Side-chain swaps in an antibody Fv against muconolactone delta-isomerase

The target is muconolactone delta-isomerase, a bacterial enzyme involved in breaking down aromatic compounds.

Target sequence: MEFLVRTVNNLPPDTPPERREELRRAERARARELREAGILKRLWRVPGTTGTVGLYEAADATELHDALASLPMFPWMTITVEPLATHPQEREA

The site is mostly helical, with adjoining loops and a short stretch of strand, and is rich in charged side chains. The binder is an antibody Fv.

Starting design: VH: QVQLQQSGPRLVRPSQTLSLTCAISGDSGGVLITLWSWIRQSPSRGLEWLGRTVLRKLPRNDYAVSVKSRITVNPDTSRNQFTLQLNSVTPEDTALYYCAHRGFGILGSSFHYWGQGTLVTVSS VL: QSALTQPASVSGSPGQSITISCTGTSSDVGRYLSVSWYQQHPDKAPKVLLYDVEKRPSGVSSRFSGSKSGNTASLTISGLQAEDQADYHCSSFTDNNEYVFGGGTKLTVL

Co-folded model of the target and the binder:
């Protein structure tokens, strides 16, 4: 199944710069693993915000949750998930 | 802390299939989506990444172009193991074979855990 | 993707600093922060020294440092010691969702 995942990162603004950089590096590393695993397909920045839109592929909602929860920034994310069904026009092969 | 233990034959005849097993033990910290690789080493080619399996509900395998037509990596989640099969071997496949694991989170960009290595000789 | 290029050998005396280069392309070293360095002593498996270009795992001496410029990554060993005599390998993630390694560098401590 594919899922459209919208996130907003709410890392406290008083987070020390060294701590913030450490978390960003850890987030990139885990996101890389999720790309290699075939779960994270594509990621976009929402312009002018800390928000992202991601296209995820997972077997079910539990696998998606496990992937999202494994991101180092997860405790500070507000997340909205839209499950996607195959549009009939994509089946016309 | 993760530990990798390899097993399999050390001598394989040309045209046969090389088959190795890697057993995984230790605490992975509960991470459910994990990636496990095979890497080989020879004097002429150095270290060479061969492929990986992804342990998830819909398993996925990726293979190096150089061996893609001959390689299979199979997970066995019930035994916490994964295998390498390399078909139609030649003497050029003689190498020291390692299984390897990336590490988790911040360490996921490098191979932090390695098996002990298995020297496989392909010879008549 | 092409293999990463390392010098076949380097040498130095105790206390000196040496640098090992790892040259790739814009599709690997030039694009990704996923560049690692491994130390390998005879008859042992490789051990990670650096990940993400410059980061040291716990237990790795601060004598090991890393950098990257363009398509070239560098490992620097300062205060060279006899136990640093080993093979050194670089690796990078690639556009093909694969990993590539350098040919390895044999470091001799004189």
């Amino acid at each position: 199944m594919e899922f459209l995942v919208r996130t907003v990162n709410n890392l406290p603004p008083d987070t020390p710069p060294e701590r913030r950089e450490e978390l960003r590096r850890a987030e990139r590393a885990r996101a890389r693993e999720l790309r290699e695993a075939g779960i994270l397909k594509r990621l976009w920045r929402v312009p002018g915000t800390t928000g992202t839109v991601g296209l995820y592929e997972a077997a079910d909602a539990t696998e998606l949750h496990d992937a999202l929860a494994s991101l180092p920034m997860f405790p500070w994310m507000t997340i909205t998930v839209e499950p996607l069904a195959t549009h009939p026009q994509e089946r016309e092969a | 802390q993760v530990q990798l233990q390899q097993s399999g034959p050390r001598l394989v005849r040309p045209s046969q299939t090389l088959s190795l097993t890697c057993a995984i033990s230790g605490d992975s910290g509960g991470v459910l989506i994990t990636l496990w690789s095979w890497i080989r080493q020879s004097p002429s080619r150095g270290l060479e990444w061969l492929g990986r399996t992804v342990l998830r509900k819909l398993p996925r395998n990726d293979y190096a172009v150089s061996v893609k037509s001959r390689i299979t990596v199979n997970p066995d989640t019930s035994r916490n193991q994964f295998t390498l099969q390399l078909n139609s071997v030649t003497p050029e496949d003689t190498a020291l074979y390692y299984c390897a694991h990336r590490g988790f989170g911040i360490l996921g960009s490098s191979f932090h855990y390695w098996g002990q290595g298995t020297l496989v000789t392909v010879s008549s | 993707q092409s293999a990463l290029t390392q010098p076949a050998s380097v040498s130095g005396s105790p206390g000196q600093s040496i640098t090992i280069s790892c040259t790739g392309t814009s599709s690997d070293v030039g694009r990704y922060l996923s560049v690692s360095w491994y130390q390998q002593h005879p008859d042992k498996a490789p051990k990670v020294l650096l990940y993400d270009v410059e980061k040291r795992p716990s237990g790795v001496s601060s004598r090991f440092s890393g950098s990257k410029s363009g398509n070239t990554a560098s490992l620097t060993i300062s205060g060279l010691q006899a136990e640093d005599q080993a093979d050194y390998h670089c690796s990078s993630f690639t556009d093909n969702n694969e990993y590539v390694f350098g040919g390895g560098t044999k470091l001799t401590v004189l």

Numbering is sequential along each chain. Target Arg25, Arg28 and Arg32 form a basic patch, while Glu33, Glu36, Glu57, Asp60 and Glu63 supply negative charge around Ala37 and Ile39. Every structure, gain, loss and neutral effect here is a computational estimate, not a measurement. Each trial modifies the incumbent, the best design so far, and is compared with it.

Trial 1 makes heavy p.Arg52Asn in CDR-H2, and the predicted effect is strongly negative. The arginine lies against target Glu36 and forms a salt bridge with it. The variant has no reliable pose, but a short, neutral asparagine presumably cannot replace that pairing.

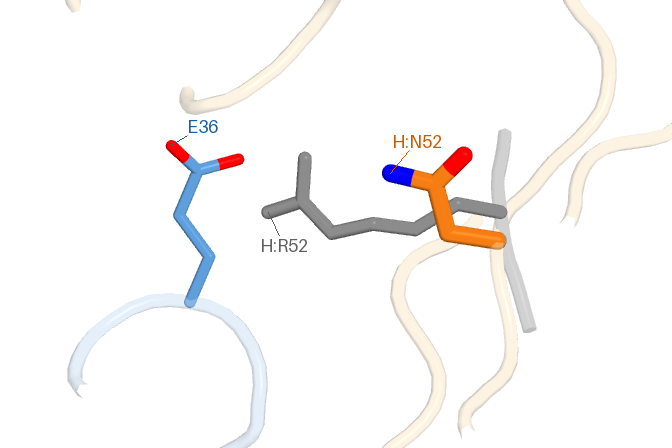
Heavy p.Arg52Asn beside target Glu36, with the old side chain gray, the new one orange and the target residue blue. The close-ups each come from a single predicted structure, whose polar contacts are dashed; only those that persist from model to model count as bonds in the text.

Trial 2, heavy p.Arg56Tyr in CDR-H2, gives a predicted loss. The arginine hydrogen-bonds to the backbone of target Ala37 and Glu57, rests on Ile39, and forms salt bridges with Glu57 and Glu63. Tyrosine lacks the charge and branched hydrogen-bonding tip, a likely cause, though its placement is uncertain.

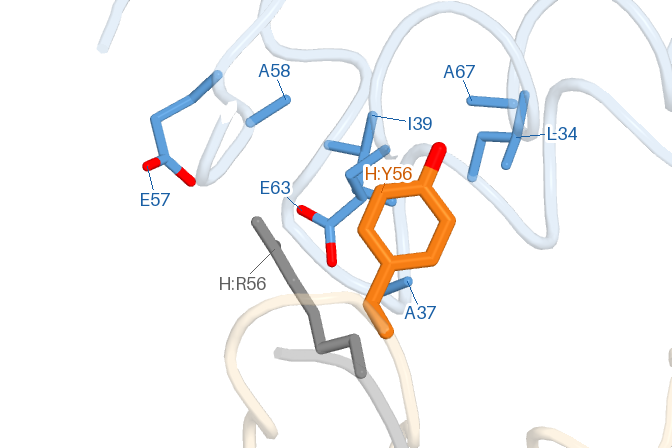
Heavy p.Arg56Tyr laid onto the earlier pose, with target Ala37, Ile39, Glu57 and Glu63.

In trial 3, heavy p.Arg56Lys, predicted affinity decreases sharply. No dependable pose emerges. Since lysine keeps the charge, the result suggests that arginine's flat guanidinium group is needed to engage the target's backbone and carboxylates together.

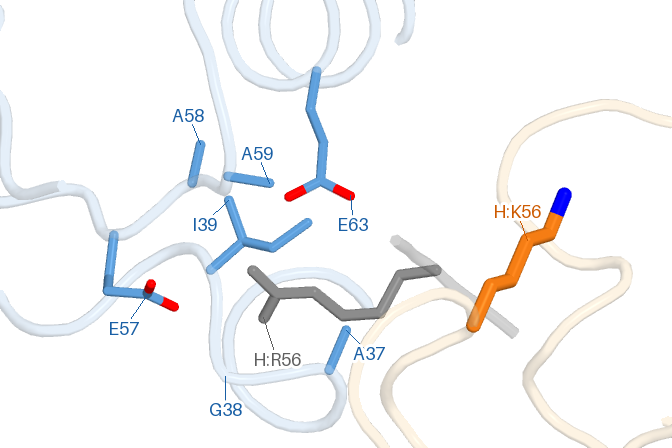
Heavy p.Arg56Lys laid onto the earlier pose, with target Ala37, Glu57 and Glu63.

Trial 4 introduces heavy p.Gly105Val in CDR-H3, with a negative predicted effect. The glycine only grazes target Ala29, and the variant cannot be placed with confidence. Valine may crowd the helix or disfavor a loop shape that glycine allows.

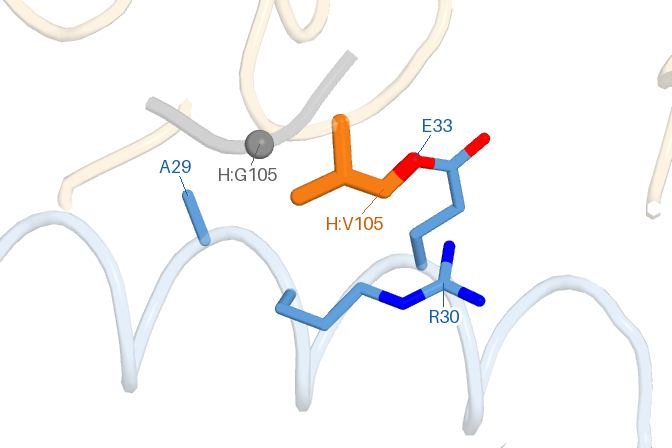
Heavy p.Gly105Val with target Ala29, Arg30 and Glu33.

Trial 5, heavy p.Arg56Leu, brings a large predicted loss. Its pose is unresolved. Leucine could in principle cover target Ile39, but offers nothing to the backbone or to Glu57 and Glu63.

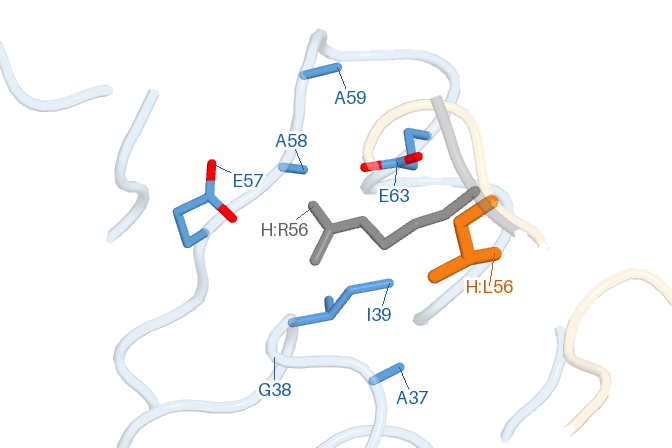
Heavy p.Arg56Leu laid onto the earlier pose, with target Ile39, Glu57 and Glu63.

Trial 6 pairs heavy p.Arg56His with light p.Tyr99Ala, and predicted affinity decreases greatly. Besides the arginine, this removes a CDR-L3 tyrosine that leans on target Glu36 and hydrogen-bonds to it. There is no trustworthy pose, and the cost cannot be divided between the swaps.

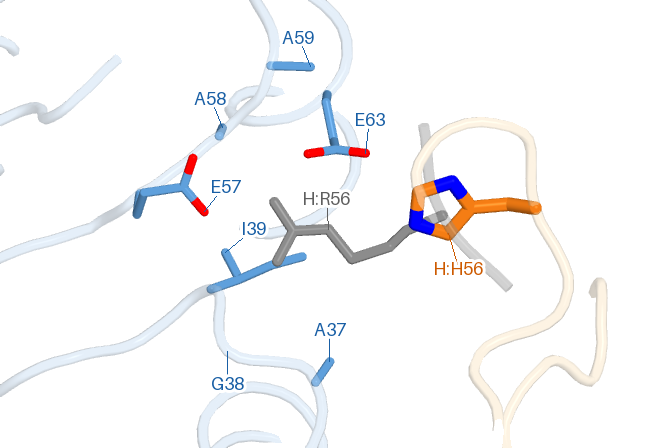
Heavy p.Arg56His laid onto the earlier pose, with target Ala37, Glu57 and Glu63.

Trial 7 makes light p.Phe93Tyr in CDR-L3, for a predicted gain. Phenylalanine contacts target Arg32 and Glu36, whereas tyrosine in this model keeps only Arg32. Elsewhere, heavy Ser109 gains a hydrogen bond to target Arg32, light Leu33 meets target Arg25 and heavy Leu58 meets target Ala58, while contacts with target Ala26 and Ala67 lapse. The hydroxyl may suit these charged surroundings better than a bare ring. This variant becomes the incumbent.

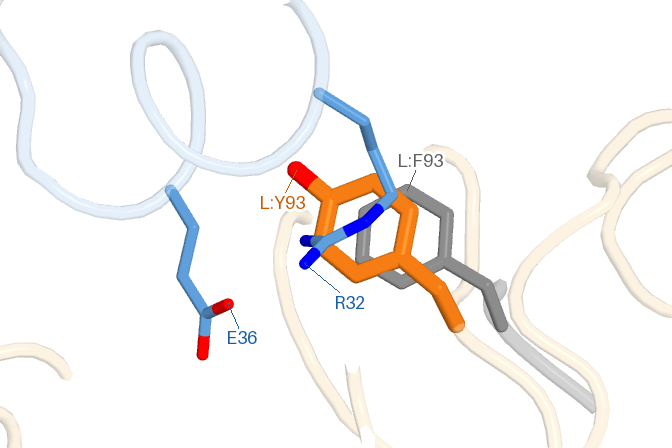
Light p.Phe93Tyr with target Arg32 and Glu36.

For trial 8, heavy p.Phe104Leu in CDR-H3, the predicted effect is about neutral. Phenylalanine brushes target Arg30, Glu33 and Leu34, and leucine settles against Glu33. Packing lost elsewhere, at target Glu36, Ala58 and Asp66, may offset that closer fit. The incumbent stays.

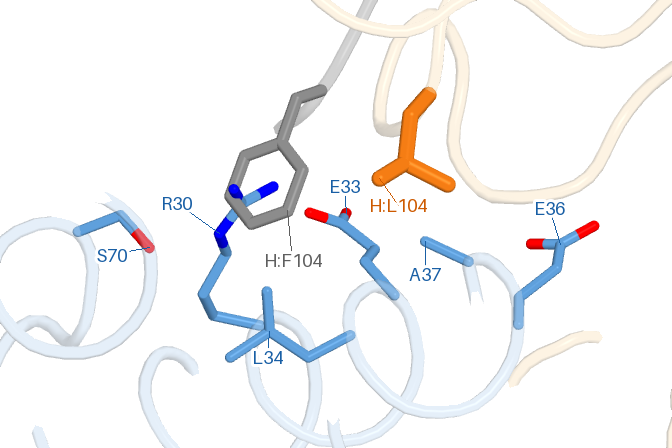
Heavy p.Phe104Leu with target Arg30, Glu33 and Leu34.

In trial 9, heavy p.Leu35Phe in CDR-H1, predicted affinity increases. Leucine touches target Glu36, and phenylalanine reaches Ala37 as well. The broader ring probably fills room left by the small alanine. The swap joins light Tyr93 in the incumbent.

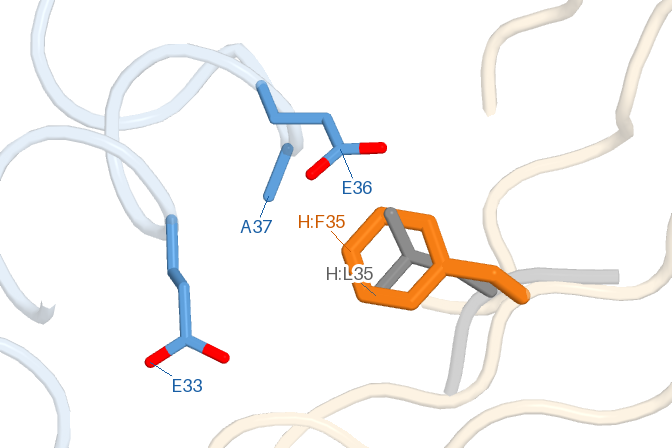
Heavy p.Leu35Phe with target Glu33, Glu36 and Ala37.

Trial 10, light p.Asn97Arg in CDR-L3, leaves predicted affinity roughly unchanged. Asparagine skims target Glu36, while arginine lies against it without forming a salt bridge. The pose shifts: heavy Ile33 trades target Ala37 for Arg30, Asp66 and Ala67, heavy Arg52 loses its packing against target Glu36, and heavy Arg56 loses a hydrogen bond to target Gly38. These changes may cancel, and the swap is not kept.

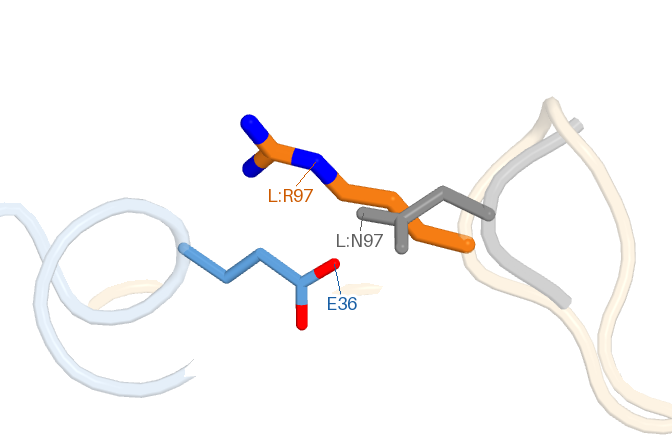
Light p.Asn97Arg beside target Glu36, with the old binder laid onto the new pose.

Trial 11, light p.Asn97Tyr, produces a large predicted loss. Tyrosine also reaches target Glu36, so closer contact there is evidently not enough. Heavy Ile33, Leu58 and Phe104 lose their respective contacts with target Ala37, Glu57 and Glu33, although others form. A rigid ring may be harder to accommodate than flexible arginine, but the contacts do not explain the size of the loss.

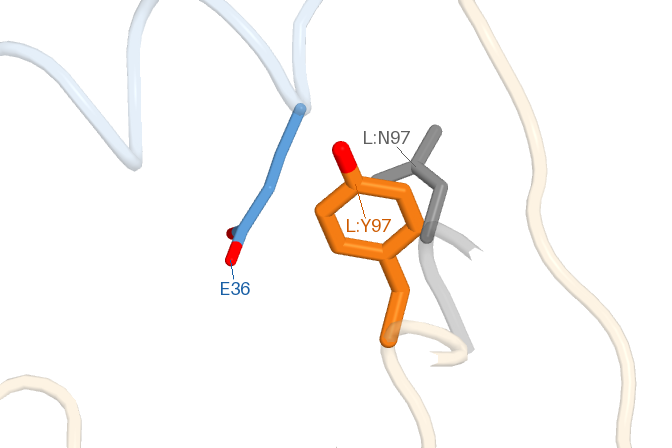
Light p.Asn97Tyr beside target Glu36.

With heavy p.Phe35Tyr in trial 12, the predicted effect is strongly negative. Phenylalanine sits against target Glu36 and Ala37, and the variant yields no credible pose. The added hydroxyl may clash or be buried without a partner.

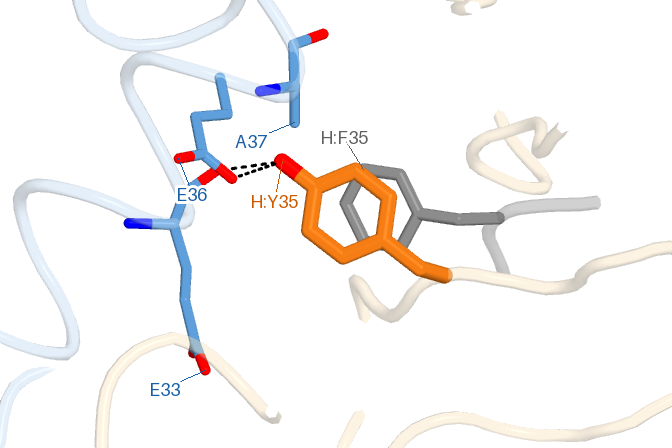
Heavy p.Phe35Tyr with target Glu33, Glu36 and Ala37.

Trial 13 makes light p.Asp52Ser in CDR-L2, and predicted affinity decreases steeply. Aspartate has only marginal contact with target Arg25 and Ala29, and serine has none that persists. Among wider rearrangements, heavy Lys57 loses its salt bridge to target Asp60. Negative charge near the basic patch may matter even without close packing.

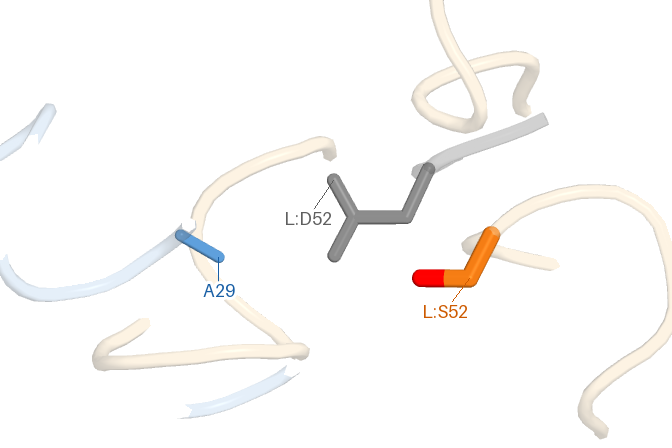
Light p.Asp52Ser beside target Ala29.

Trial 14 combines light p.Asp52Leu and light p.Tyr93His, giving a large predicted loss. Leucine finds no lasting partner. Histidine retains target Arg32 but not Glu36, both of which the tyrosine touches in the incumbent. Losing the aspartate's charge is again a plausible cause, but neither swap is isolated.

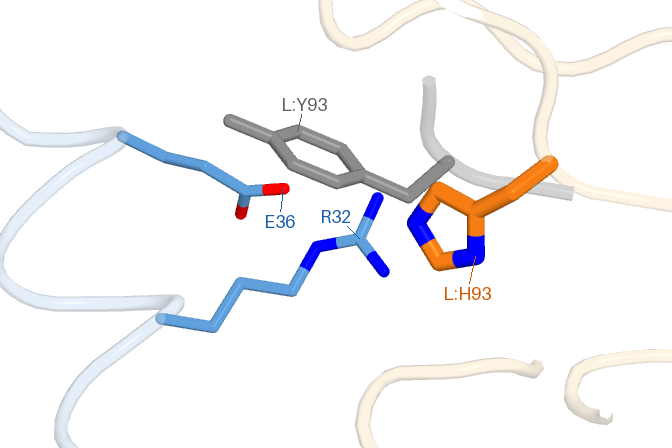
Light p.Tyr93His with target Arg32 and Glu36.

Trial 15 combines light p.Leu33Asp and light p.Glu54Asp, and the predicted effect is positive. In CDR-L1, leucine's packing against target Arg25 and Arg28 gives way to a salt bridge with Arg28 and a hydrogen bond from the binder backbone to target Arg32. In CDR-L2, the shorter acid preserves the salt bridge to target Arg25. That arginine also gains a hydrogen bond with the backbone of light Asp52, though it now sits near the like charge of light Lys55. Better charge pairing probably outweighs this repulsion. Both swaps enter the incumbent.

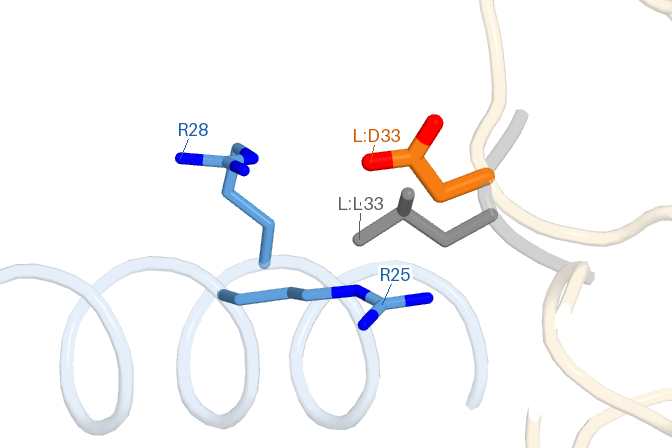
Light p.Leu33Asp with target Arg25 and Arg28.

Trial 16, light p.Asp33Thr, results in a large predicted loss. The bonds to target Arg28 and Arg32 disappear, and threonine makes no stable contact in their place. It seems to offer neither the charge nor the reach to engage the arginines.

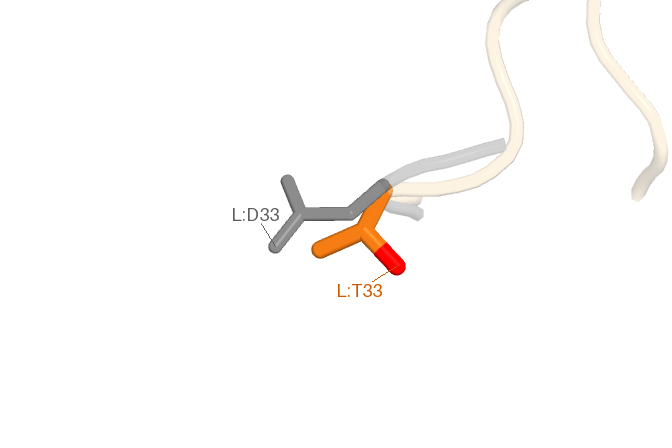
Light p.Asp33Thr, with the old binder laid onto the new pose and no target residue near enough to draw.

In trial 17, light p.Asp33Leu, predicted affinity decreases. Leucine gives up the polar bonds but again rests against target Arg25 and Arg28, which may be why it costs less than threonine. Because light Asp54 remains, this comparison isolates a benefit from light Asp33.

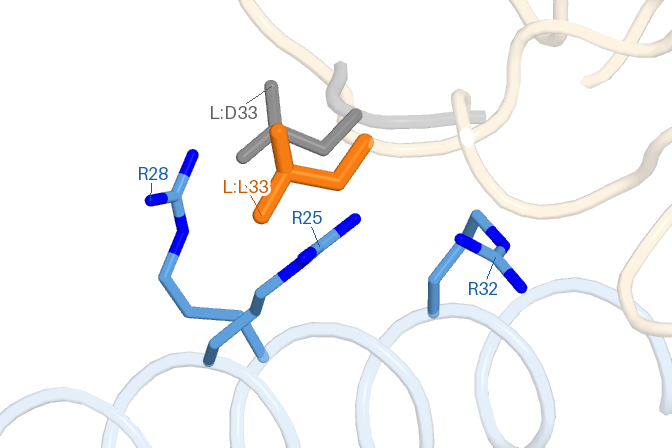
Light p.Asp33Leu with target Arg25, Arg28 and Arg32.

Trial 18 joins heavy p.Phe104Pro with light p.Asn97Asp, for a strongly negative predicted effect. In the incumbent the phenylalanine covers target Arg30, Glu33 and Leu34, whereas proline scarcely reaches Ala29. The aspartate loses asparagine's faint contact with target Arg35 and Glu36. The pose moves, and heavy Arg52 loses its packing and hydrogen bond with target Glu36. Proline may distort the loop, or the new acid may repel that glutamate; the trial cannot separate them.

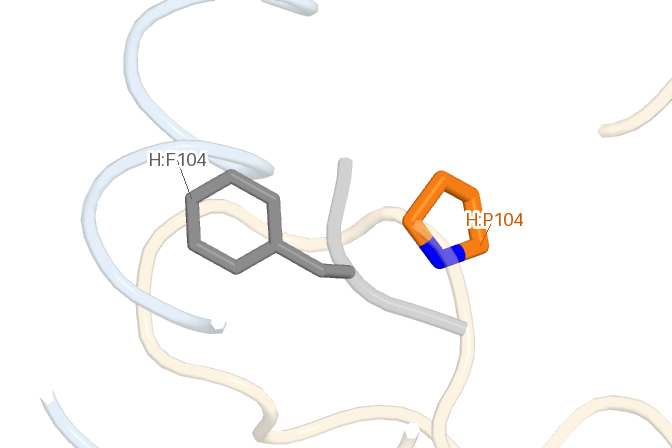
Heavy p.Phe104Pro, with the old binder laid onto the new pose and no target residue near enough to draw.

The best design overall is that of trial 15, carrying heavy p.Leu35Phe and light p.Leu33Asp, p.Glu54Asp and p.Phe93Tyr. It shows a large predicted gain over the start, with a confidently modelled interface.

Final design: VH: QVQLQQSGPRLVRPSQTLSLTCAISGDSGGVLITFWSWIRQSPSRGLEWLGRTVLRKLPRNDYAVSVKSRITVNPDTSRNQFTLQLNSVTPEDTALYYCAHRGFGILGSSFHYWGQGTLVTVSS VL: QSALTQPASVSGSPGQSITISCTGTSSDVGRYDSVSWYQQHPDKAPKVLLYDVDKRPSGVSSRFSGSKSGNTASLTISGLQAEDQADYHCSSYTDNNEYVFGGGTKLTVL

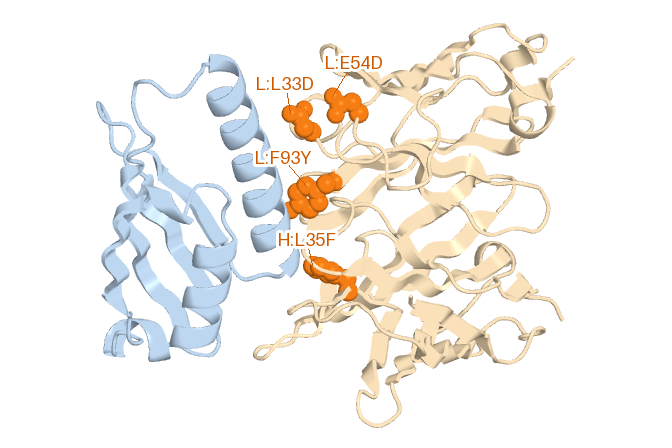
The whole final complex, with the target pale blue, the binder pale orange and side chains that differ from the start as orange spheres.

The predictions favor a binder that answers each charged region with the opposite charge. On the acidic side, they favor arginine at heavy 52, facing target Glu36, and at heavy 56, engaging target Glu63 and the nearby backbone, where even lysine is no substitute. Heavy Arg102 and light Tyr99 also hold target Glu36, and heavy Lys57 pairs with target Asp60, though none is tested alone. Facing the target's arginines, aspartate is preferred at light 33 and 52, while either acid at light 54 reaches target Arg25.

Between these regions, the predictions favor phenylalanine at heavy 35, tyrosine at light 93 and glycine at heavy 105. Leucine at heavy 104 and arginine at light 97 are tolerated without clear benefit. They argue against replacing heavy Arg52 or Arg56, neutralizing light Asp33 or Asp52, adding a hydroxyl to heavy Phe35, and placing valine at heavy 105 or tyrosine at light 97.